Editing an antibody Fv against a YCII-related protein

The target is a YCII-related domain-containing protein from an Alphaproteobacteria bacterium: MYVLFGVKTDDIEEANKWLEELLCERSQGRHNEYVGEYYKFGGFSGETVKLCSGTTEDEEGDYPTDEDHPDWALLVFLDDTAEDSARLKALEARPDRFEKLRANRYEDDERDGS

The starting Fv: VH: EVQLQQSGAELVRAGSSVKMSCKASGYNSYDDIFNWVKQRPGQGLEWIGYILQNNGRKKYNEKFKGKTTLTVDKSSSTAYMQLRSLTSEDSAVYFCARDPDMFSPQVMEYWGQGTTLTVSS VL: DISMTQGTSSLSARLGDRVTISCRASQDVGDFLNWYQQKPDGTVSLLIYYIENLASGVPSRFSGSGSGTDYSLTISTLEQEDIATYFCQQGRKSPFTFGGGTKLEIK

In silico complex, binder last:
Amino acid sequence: MYVLFGVKTDDIEEANKWLEELLCERSQGRHNEYVGEYYKFGGFSGETVKLCSGTTEDEEGDYPTDEDHPDWALLVFLDDTAEDSARLKALEARPDRFEKLRANRYEDDERDGS
Amino acid sequence: EVQLQQSGAELVRAGSSVKMSCKASGYNSYDDIFNWVKQRPGQGLEWIGYILQNNGRKKYNEKFKGKTTLTVDKSSSTAYMQLRSLTSEDSAVYFCARDPDMFSPQVMEYWGQGTTLTVSS
Amino acid sequence: DISMTQGTSSLSARLGDRVTISCRASQDVGDFLNWYQQKPDGTVSLLIYYIENLASGVPSRFSGSGSGTDYSLTISTLEQEDIATYFCQQGRKSPFTFGGGTKLEIK
């Protein structure tokens, strides 16, 4: 399952502190070509939480990181998660800080239910 | 499972243009990045550029700027590459490849079968 | 640009041999080092991502290692289906670059 949240601040450092406290974990600051600077919780496999800008750019201009939710300054991607995930439940418990924008299941999630 | 189906082989004259396609089907990630990769006969792989299906954001290898235009049709999950002002140096196999998401840059997990382009003088 | 060098362009080995393919980056690429396999029919597939992680469906006889600028791909026990050309690739910085490839043949 893949879940997207909008963050109710435009300050990425404040949002990172919110997530570190909420999840009881330290994030890792990362950079990549597609999203720029972001904060990551979790490893390279399994569930991850990623905090990034809601805007990215190329030589032609600025783009929303998610076209369907262009008005959010900051986004949180919760990837490869179970419905009973502690991290997911923690984010859902703070609608004053994080607004759920999308939740998607794919064919692999269907096989997990068997 | 994710499959990338590329358009068929092309035989075109020097100086003309060609547009080839790459259609994604099966399991979809919401972060669909299409990469394009060139391989001349008997040679290695060369990255051309990427385009994001979601918002159309793109980046080119500087070597291919001016030669190449990348576009995408989000509704059909199809990426396109146009090559212009063709020369014999453009004769190659062109692959499309997809990263699984925006947080796995250049982990090209899925590859198309390639499109062979032959440019005749 | 970050150049990727595979010092051996062609390598012959026997079935059952342990094979190691080397790759050197012109600068540190962090975790962004991947390996691809190109079969003789021209098909390309991801083998290893982020230095040491096996892609889905890749047999456990494949492994990756390295850090900084020096990386390697190892096949613990060579099988017939492993006849291919192997490319390393860096995903750290645009333009994203591949090594020249190492063609693996059965002796």
């Amino acid at each position: 399952m893949y879940v997207l949240f909008g963050v109710k601040t435009d300050d990425i450092e404040e949002a990172n502190k919110w997530l570190e406290e909420l999840l009881c974990e330290r994030s890792q600051g990362r950079h990549n070509e597609y999203v720029g600077e972001y904060y990551k919780f979790g490893g390279f496999s399994g569930e991850t939480v990623k905090l990034c800008s809601g805007t990215t750019e190329d030589e032609e201009g600025d783009y929303p990181t998610d076209e369907d939710h262009p008005d959010w300054a900051l986004l949180v991607f919760l990837d490869d998660t179970a419905e009973d995930s502690a991290r997911l439940k923690a984010l859902e418990a703070r609608p004053d800080r994080f607004e759920k924008l999308r939740a998607n299941r794919y064919e692999d999630d269907e096989r997990d239910g068997s | 499972e994710v499959q990338l189906q590329q358009s068929g082989a092309e035989l075109v004259r020097a100086g003309s243009s060609v547009k080839m396609s790459c259609k994604a089907s099966g399991y979809n990630s919401y972060d669909d990045i299409f990469n394009w990769v060139k391989q001349r006969p008997g040679q290695g792989l060369e990255w051309i550029g990427y385009i994001l299906q979601n918002n159309g954001r793109k980046k080119y290898n500087e070597k291919f700027k001016g030669k190449t235009t990348l576009t995408v049709d989000k509704s059909s999950s199809t990426a396109y590459m146009q090559l212009r002002s063709l020369t014999s140096e453009d004769s190659a196999v062109y692959f499309c490849a997809r990263d699984p998401d925006m947080f796995s840059p250049q982990v090209m997990e899925y590859w198309g079968q390639g499109t062979t382009l032959t440019v005749s003088s | 640009d970050i150049s990727m060098t595979q010092g051996t362009s062609s390598l012959s080995a026997r079935l059952g041999d342990r094979v190691t393919i080397s790759c050197r980056a012109s600068q540190d690429v962090g975790d962004f080092l991947n390996w691809y396999q190109q079969k003789p029919d021209g098909t390309v597939s991801l083998l290893i991502y982020y230095i040491e992680n096996l892609a889905s469906g890749v047999p456990s006889r494949f492994s990756g290692s390295g850090s900084g600028t020096d990386y390697s791909l190892t096949i613990s026990t060579l099988e017939q289906e492993d006849i291919a050309t192997y490319f390393c690739q860096q995903g750290r910085k645009s333009p994203f670059t591949f090594g020249g490839g190492t063609k693996l043949e059965i002796k």

Numbering runs sequentially along each chain, not by an antibody scheme. Binder residues always carry VH or VL, and residues without a prefix are the target's. Every structure and outcome here is computed, and none is measured.

The site combines strand residues, including Arg30, Tyr38, Lys50, Cys52 and Phe77, with loops bearing Asn32 to Val35, Phe44, Thr65 to Glu67, and Tyr106. At the start, CDR-H3 lies across Tyr34, Val35 and Phe77, CDR-H2 reaches Tyr63, CDR-H1 meets Tyr106, and VL contacts Arg30, Glu33 and Phe44. Each trial is compared with the baseline, the best design up to that point.

Trial 1. VH Ile33→Glu + VH Arg57→Leu + VH Phe103→Tyr ranks far worse, and the starting design remains the baseline. The variant has no reliable modelled pose, so only the old contacts can be read. VH Ile33 rests against Tyr34, VH Arg57 hydrogen-bonds to Thr56 and the Tyr34 backbone, and VH Phe103 sits among Val35, Tyr38, Lys50, Cys52 and Phe77. The edits put polar groups at nonpolar contacts and remove a hydrogen-bonding side chain, and any of these could be costly.

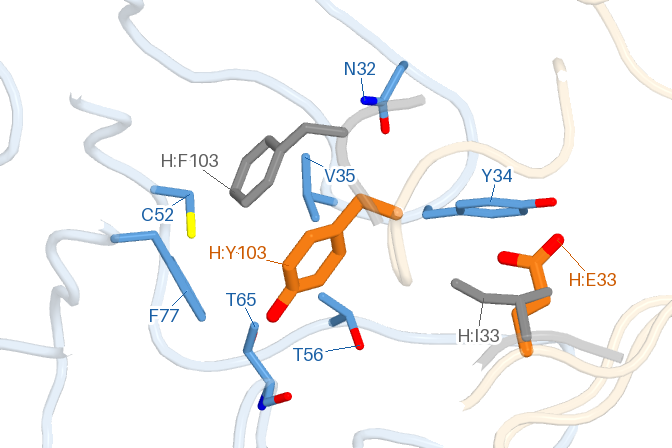
VH Phe103→Tyr and VH Ile33→Glu laid onto the earlier pose, with old side chains gray, new ones orange, and target residues including Tyr34, Val35 and Phe77 blue. The close-ups each come from a single predicted structure, whose polar contacts are dashed; only those that persist from model to model count as bonds in the text.

Trial 2. VH Asp31→Tyr + VH Met102→Ile is predicted to strengthen binding and becomes the baseline. In CDR-H1, VH Asp31 only grazes Phe77, whereas the tyrosine lies against it and hydrogen-bonds to Asp66 and Arg102. In CDR-H3, VH Ile102 gives up the methionine's contact with Thr65 but keeps Tyr34, Val35, Phe77 and the backbone hydrogen bond to Asn32. The tyrosine's reach is a plausible source of the gain, though neither edit is tested alone.

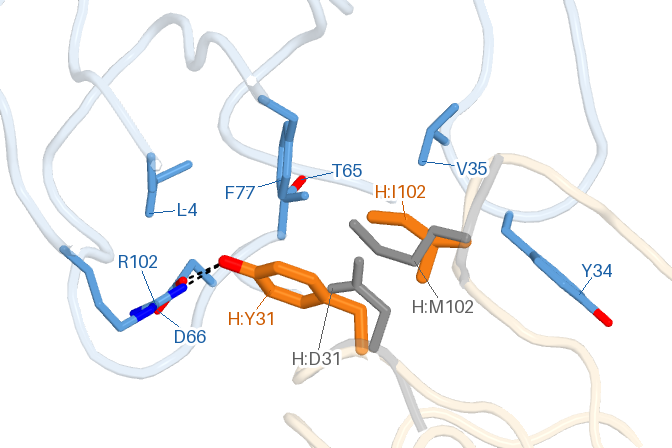
VH Met102→Ile and VH Asp31→Tyr with Tyr34, Val35, Asp66, Phe77 and Arg102.

Trial 3. With VH Asn35→Ser + VH Ile102→Ala, predicted affinity decreases sharply, and both edits are dropped. VH Ala102 loses the hydrophobic contacts with Tyr34, Val35 and Phe77 and keeps only a faint touch on Asn32. VH Asn35 has little target contact to lose, so the missing bulk at VH 102 is the likelier cause. A new salt bridge from VH Asp101 to Lys50 does not make up the loss.

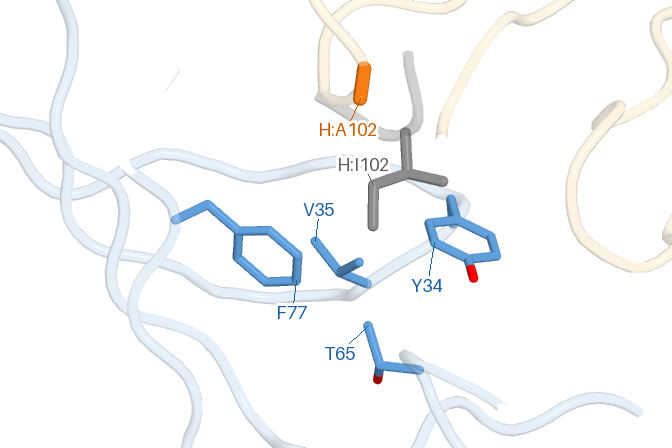
VH Ile102→Ala with Tyr34, Val35, Thr65 and Phe77.

Trial 4. VH Glu109→Tyr + VL Tyr49→Asn ranks about level, and the baseline stands. VH 109, in CDR-H3, makes no lasting target contact as either residue, and the framework residue VL Tyr49 loses only a marginal brush with Phe44. Both appear peripheral in this pose.

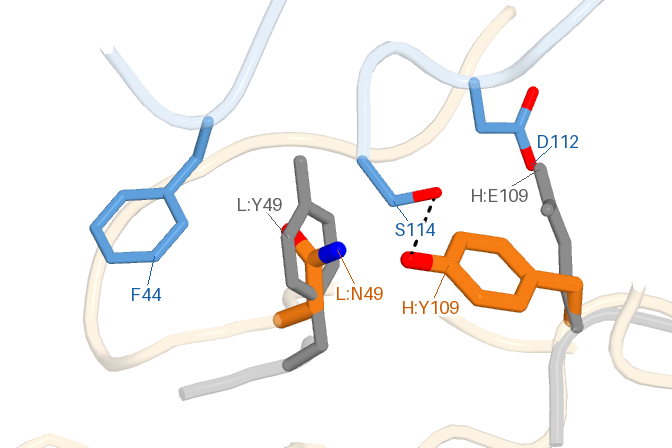
VH Glu109→Tyr and VL Tyr49→Asn with Phe44, Asp112 and Ser114.

Trial 5. VH Asn54→Gln + VL Asn53→Tyr is predicted to improve binding, and both edits are carried forward. In CDR-H2, the longer glutamine keeps the hydrogen bond to the Glu67 backbone, adds one to the Thr65 backbone, and leans on Glu67. In CDR-L2, the tyrosine turns a glancing contact with Phe44 into real packing, as suits an aromatic partner. Either could contribute.

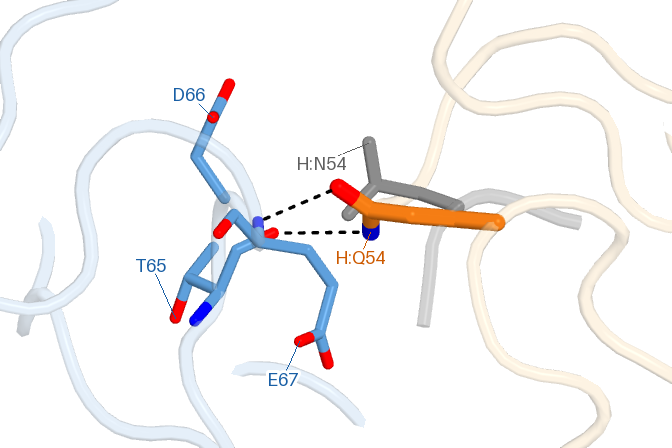
VH Asn54→Gln with Thr65, Asp66 and Glu67.

Trial 6. VH Tyr27→Phe + VL Tyr50→Val leaves predicted affinity about unchanged and is not kept. VH Phe27 retains Tyr106 and adds Tyr2, while VL Val50 still meets Phe44. These contacts seem to need nonpolar surface more than a tyrosine hydroxyl.

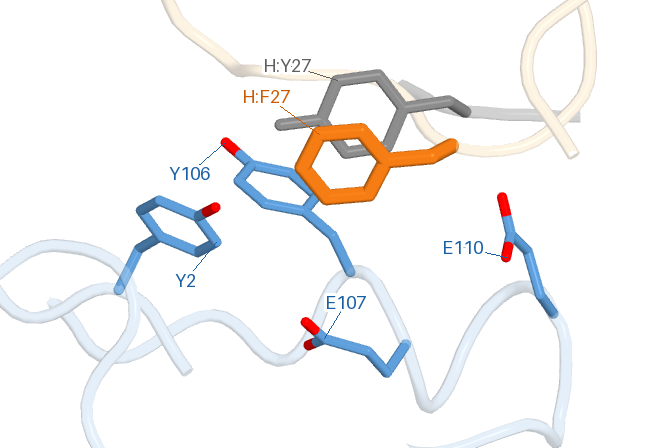
VH Tyr27→Phe with Tyr2, Tyr106, Glu107 and Glu110.

Trial 7. VH Tyr30→Arg + VH Leu52→Val + VH Pro105→Leu ranks better and forms the new baseline. VH Arg30 replaces the tyrosine's hydrogen bonds to Asp68 with a salt bridge, though it also sits near the like charge of Arg102. VH Val52 lies against Tyr34, where the leucine only skims Tyr63. In CDR-H3, VH Leu105 adds Glu33 to the proline's contacts with Asn32 and Tyr34, and the unedited VH Asn55 gains a hydrogen bond to Tyr34. A closer fit around Tyr34 may help, but the edits cannot be separated.

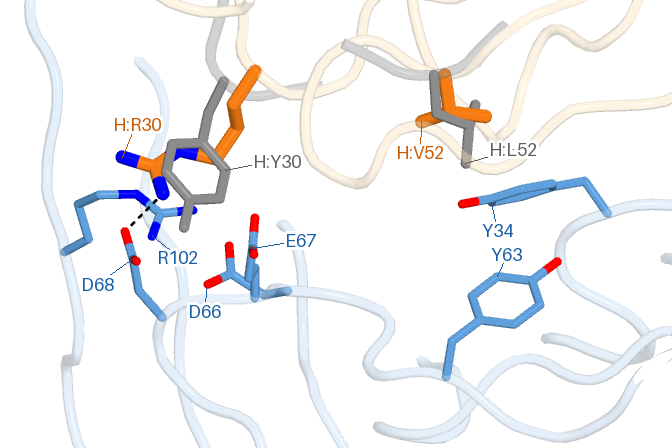
VH Tyr30→Arg and VH Leu52→Val with Tyr34, Tyr63, Asp68 and Arg102.

Trial 8. VH Tyr27→Arg + VH Asn28→Lys + VH Gln54→Tyr is predicted to weaken binding and is set aside. The CDR-H1 edits replace faint contacts near the target's C-terminus with a salt bridge from VH Arg27 and a backbone hydrogen bond from VH Lys28, both to Asp108. VH Tyr54 keeps the bond to the Glu67 backbone but loses the one to Thr65, and VH Tyr50 slips off Tyr34. Those losses may outweigh the new charge pair, though the contacts leave the cause uncertain.

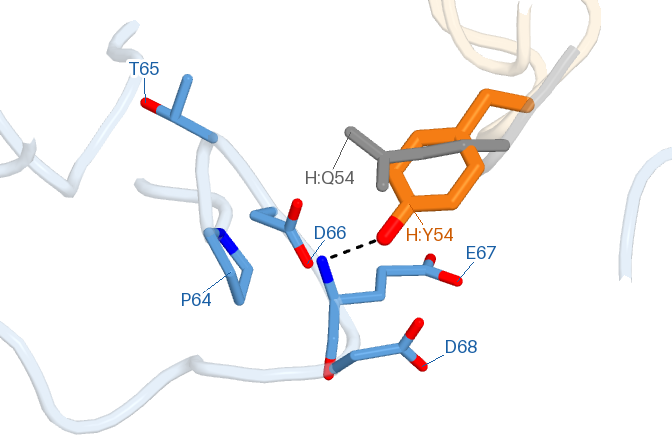
VH Gln54→Tyr with Thr65, Asp66, Glu67 and Asp68.

Trial 9. VL Ile51→Thr + VL Lys93→Ser makes no clear difference to predicted binding, so the baseline holds. VL 51 stays off the target, and VL 93 merely grazes Glu33 as either residue. The lysine forms no salt bridge there, which may be why its charge is not missed.

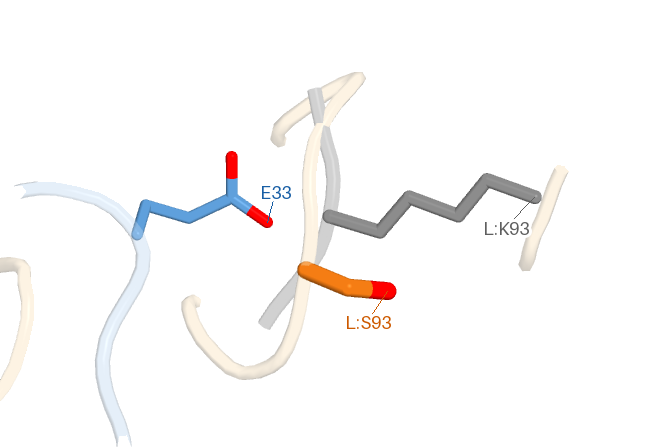
VL Lys93→Ser with Glu33.

Trial 10. VH Phe103→Ile + VH Tyr110→Gly is predicted to bind far worse and is discarded. VH Ile103 still reaches Val35, Tyr38, Lys50 and Phe77 and gains a backbone hydrogen bond to Asn32, but it loses Cys52. Its neighbours loosen too, with VH Ile102 leaving Val35 and VH Leu105 leaving Asn32 and Glu33. A branched side chain probably fills this pocket less well than a flat ring. VH 110 has no steady contact, but glycine there could also unsettle CDR-H3.

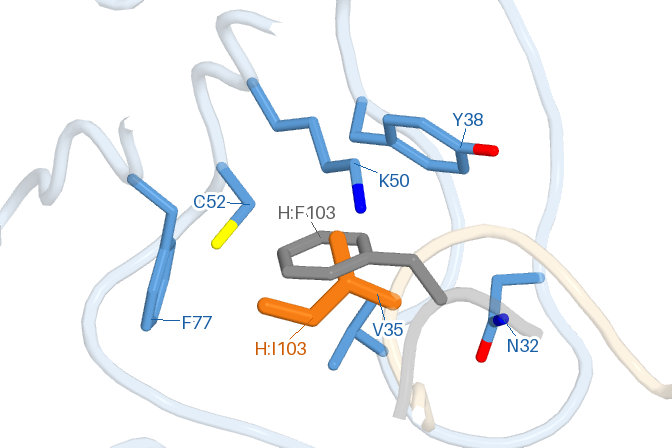
VH Phe103→Ile with Val35, Tyr38, Lys50, Cys52 and Phe77.

Trial 11. Predicted affinity increases with VH Asp99→Ser + VL Ala55→Gln, and the pair joins the baseline. Neither position, in CDR-H3 or CDR-L2, holds a target contact just before or after the change. Elsewhere, VH Arg30 leaves Asp68 and the like-charged Arg102 to settle against Tyr2 and Tyr106, hydrogen-bonding to Tyr2. An altered loop shape, or less negative charge near an acidic target, might be responsible, but direct contacts do not explain the gain.

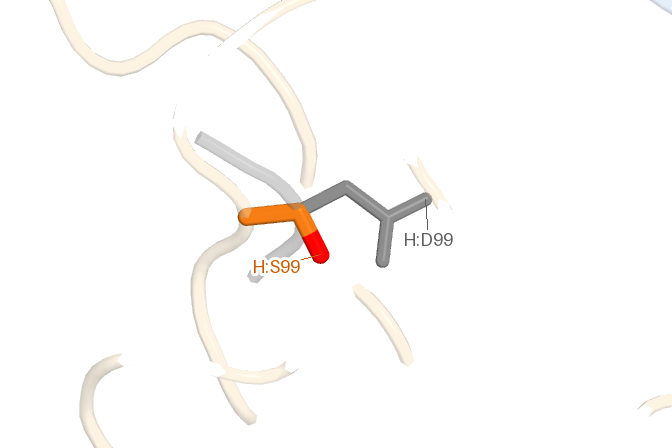
VH Asp99→Ser, with no target residue near enough to draw.

Trial 12. VH Arg30→Lys + VL Phe32→Leu ranks about the same and is not adopted. VH Lys30 trades Tyr2 and Tyr106 for a salt bridge with Asp68, close to Arg102. In CDR-L1, the leucine keeps only a trace of the phenylalanine's contact with the target's Arg30. This tolerance suggests that the placement of VH Arg30 does not by itself explain the previous gain.

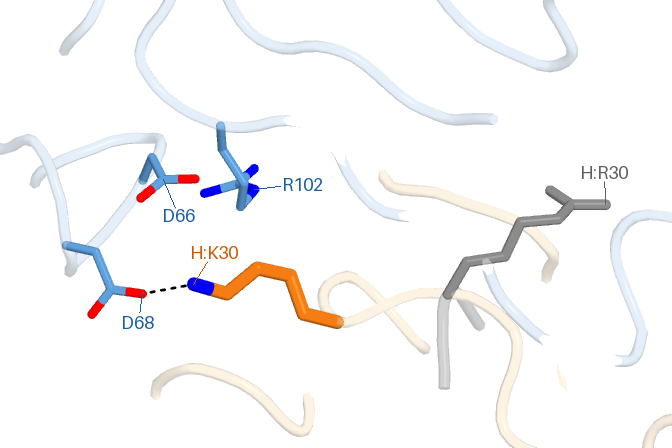
VH Arg30→Lys with Asp66, Asp68 and Arg102, the old binder laid onto the new pose.

Trial 13. VH Asn55→His + VH Phe103→Leu is predicted to impair binding severely, and the baseline is retained. VH His55 lies against Tyr63, giving up the asparagine's hydrogen bond to Tyr34 and its contact with Glu67. VH Leu103 keeps Val35, Tyr38 and Cys52 but loses Lys50, Phe77 and the backbone bond to Asn32. As in trial 10, VH Ile102 comes off Val35. An aliphatic residue again seems to underfill the pocket, although the histidine may share the blame.

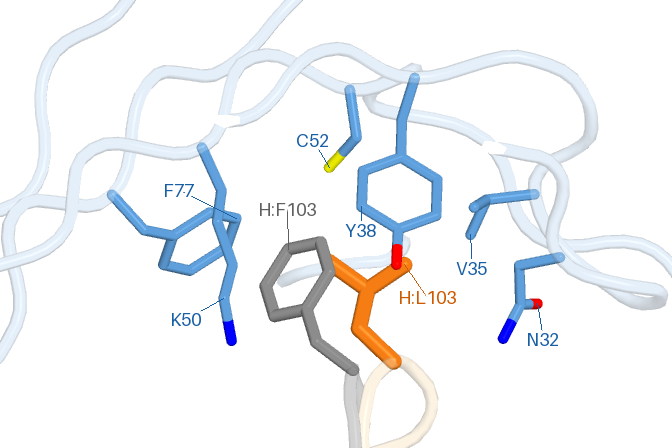
VH Phe103→Leu with Asn32, Val35, Tyr38, Lys50, Cys52 and Phe77.

Trial 14. Predicted binding holds about steady with VH Ser29→Tyr + VL Phe32→Tyr, and neither edit is kept. VH Tyr29 turns a faint touch on Tyr106 into packing and a backbone hydrogen bond, but VH Arg30 loses that same partner. VL Tyr32 stays against the target's Arg30 and hydrogen-bonds to it and to the His31 backbone. Such bonds may do little more than replace those made with water.

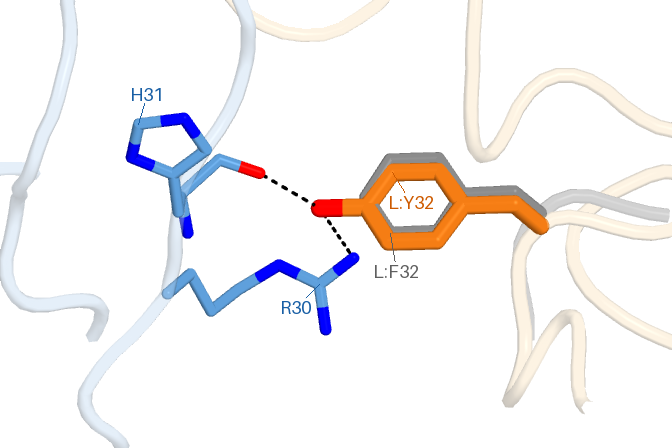
VL Phe32→Tyr with the target's Arg30 and His31.

Trial 15. VH Arg30→Phe + VH Gln54→Asn + VH Phe103→Asp ranks far worse and is not carried forward. VH Phe30 spreads over Tyr2 to Leu4 and Arg102 to Asn104, and VH Asn54 keeps the bond to the Glu67 backbone but not the packing. VH Asp103 forms salt bridges with Lys40 and Lys50 and a hydrogen bond to Tyr38, yet abandons Val35, Cys52 and Phe77. Charge pairing probably cannot repay the lost hydrophobic contact, though the other edits may also contribute.

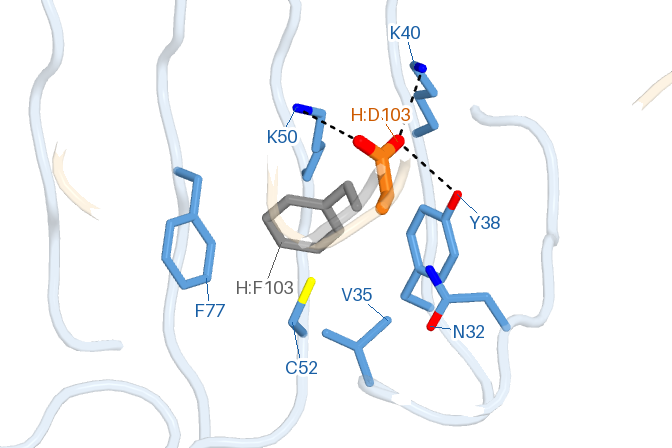
VH Phe103→Asp with Val35, Tyr38, Lys40, Lys50, Cys52 and Phe77.

Trial 16. VH Asn28→Thr + VL Phe32→Arg + VL Tyr53→Asn ranks alongside the baseline, which stays. VH Thr28 loses Tyr106. VL Arg32 puts a like charge by the target's Arg30 but hydrogen-bonds to the His31 backbone. VL Asn53 gives up Ser45 and most contact with Phe44. That this reversal is tolerated hints that VH Gln54 matters more in trial 5, although the accompanying edits blur the comparison.

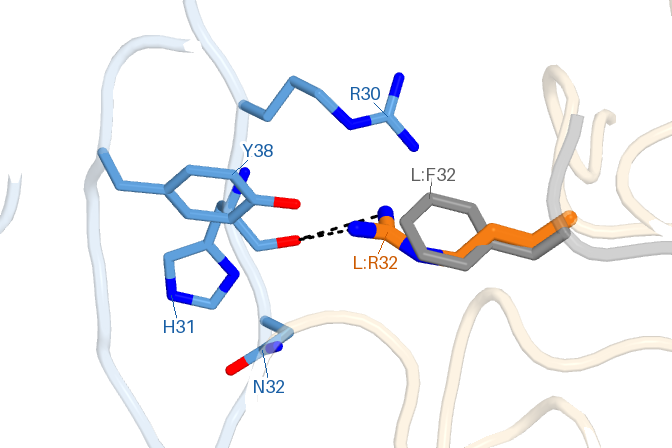
VL Phe32→Arg with the target's Arg30, His31, Asn32 and Tyr38.

Trial 17. VH Gln54→Arg + VL Tyr53→Ile has no clear effect on predicted affinity, and the baseline is unchanged. VH Arg54 exchanges the bond to the Glu67 backbone for salt bridges with Asp66, Glu67 and Asp68, while approaching Arg102. VL Ile53 keeps Phe44 and loses Ser45. The acidic loop appears to accept a positive charge, with repulsion and desolvation perhaps cancelling the benefit.

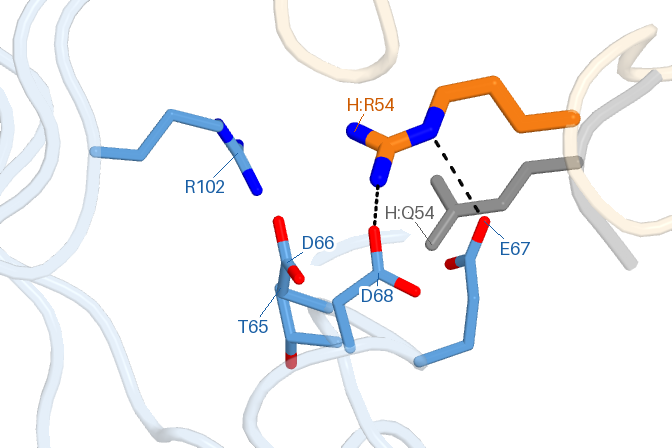
VH Gln54→Arg with Thr65, Asp66, Glu67, Asp68 and Arg102.

The best design overall comes from trial 11. It carries VH Tyr30→Arg + VH Asp31→Tyr + VH Leu52→Val + VH Asn54→Gln + VH Asp99→Ser + VH Met102→Ile + VH Pro105→Leu + VL Asn53→Tyr + VL Ala55→Gln. It ranks far better than the start, and its interface is modelled with confidence.

Its sequence: VH: EVQLQQSGAELVRAGSSVKMSCKASGYNSRYDIFNWVKQRPGQGLEWIGYIVQQNGRKKYNEKFKGKTTLTVDKSSSTAYMQLRSLTSEDSAVYFCARSPDIFSLQVMEYWGQGTTLTVSS VL: DISMTQGTSSLSARLGDRVTISCRASQDVGDFLNWYQQKPDGTVSLLIYYIEYLQSGVPSRFSGSGSGTDYSLTISTLEQEDIATYFCQQGRKSPFTFGGGTKLEIK

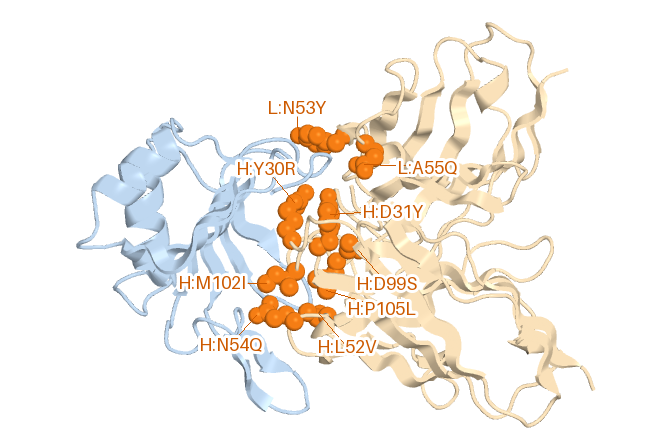
The final complex, with the target pale blue, the binder pale orange, and side chains that differ from the start as orange spheres.

The predictions favor, above all, a hydrophobic CDR-H3 tip. VH 103 is best as phenylalanine, spanning Val35, Tyr38, Lys50, Cys52 and Phe77. Every variant with tyrosine, isoleucine, leucine or aspartate there ranks far worse, although each carries other edits. VH 102 suits a sizeable nonpolar residue, such as isoleucine, against Tyr34 and Val35, and both positions bond to Asn32 through the backbone. Around Tyr34, the favored arrangement is packing from VH Tyr50, VH Val52, VH Arg57 and VH Leu105, with a hydrogen bond from VH Asn55. At VH 54, glutamine suits the backbone of the Glu67 loop, and arginine is tolerated.

The rim is more permissive. VL Asp31 pairs with the target's Arg30 and VL tyrosines cover Phe44, but VL 32, VL 50, VL 53 and much of CDR-H1 accept substitutions with little predicted change. The predictions argue against shrinking VH 102, replacing the VH 103 ring, or giving up central hydrophobic packing for salt bridges.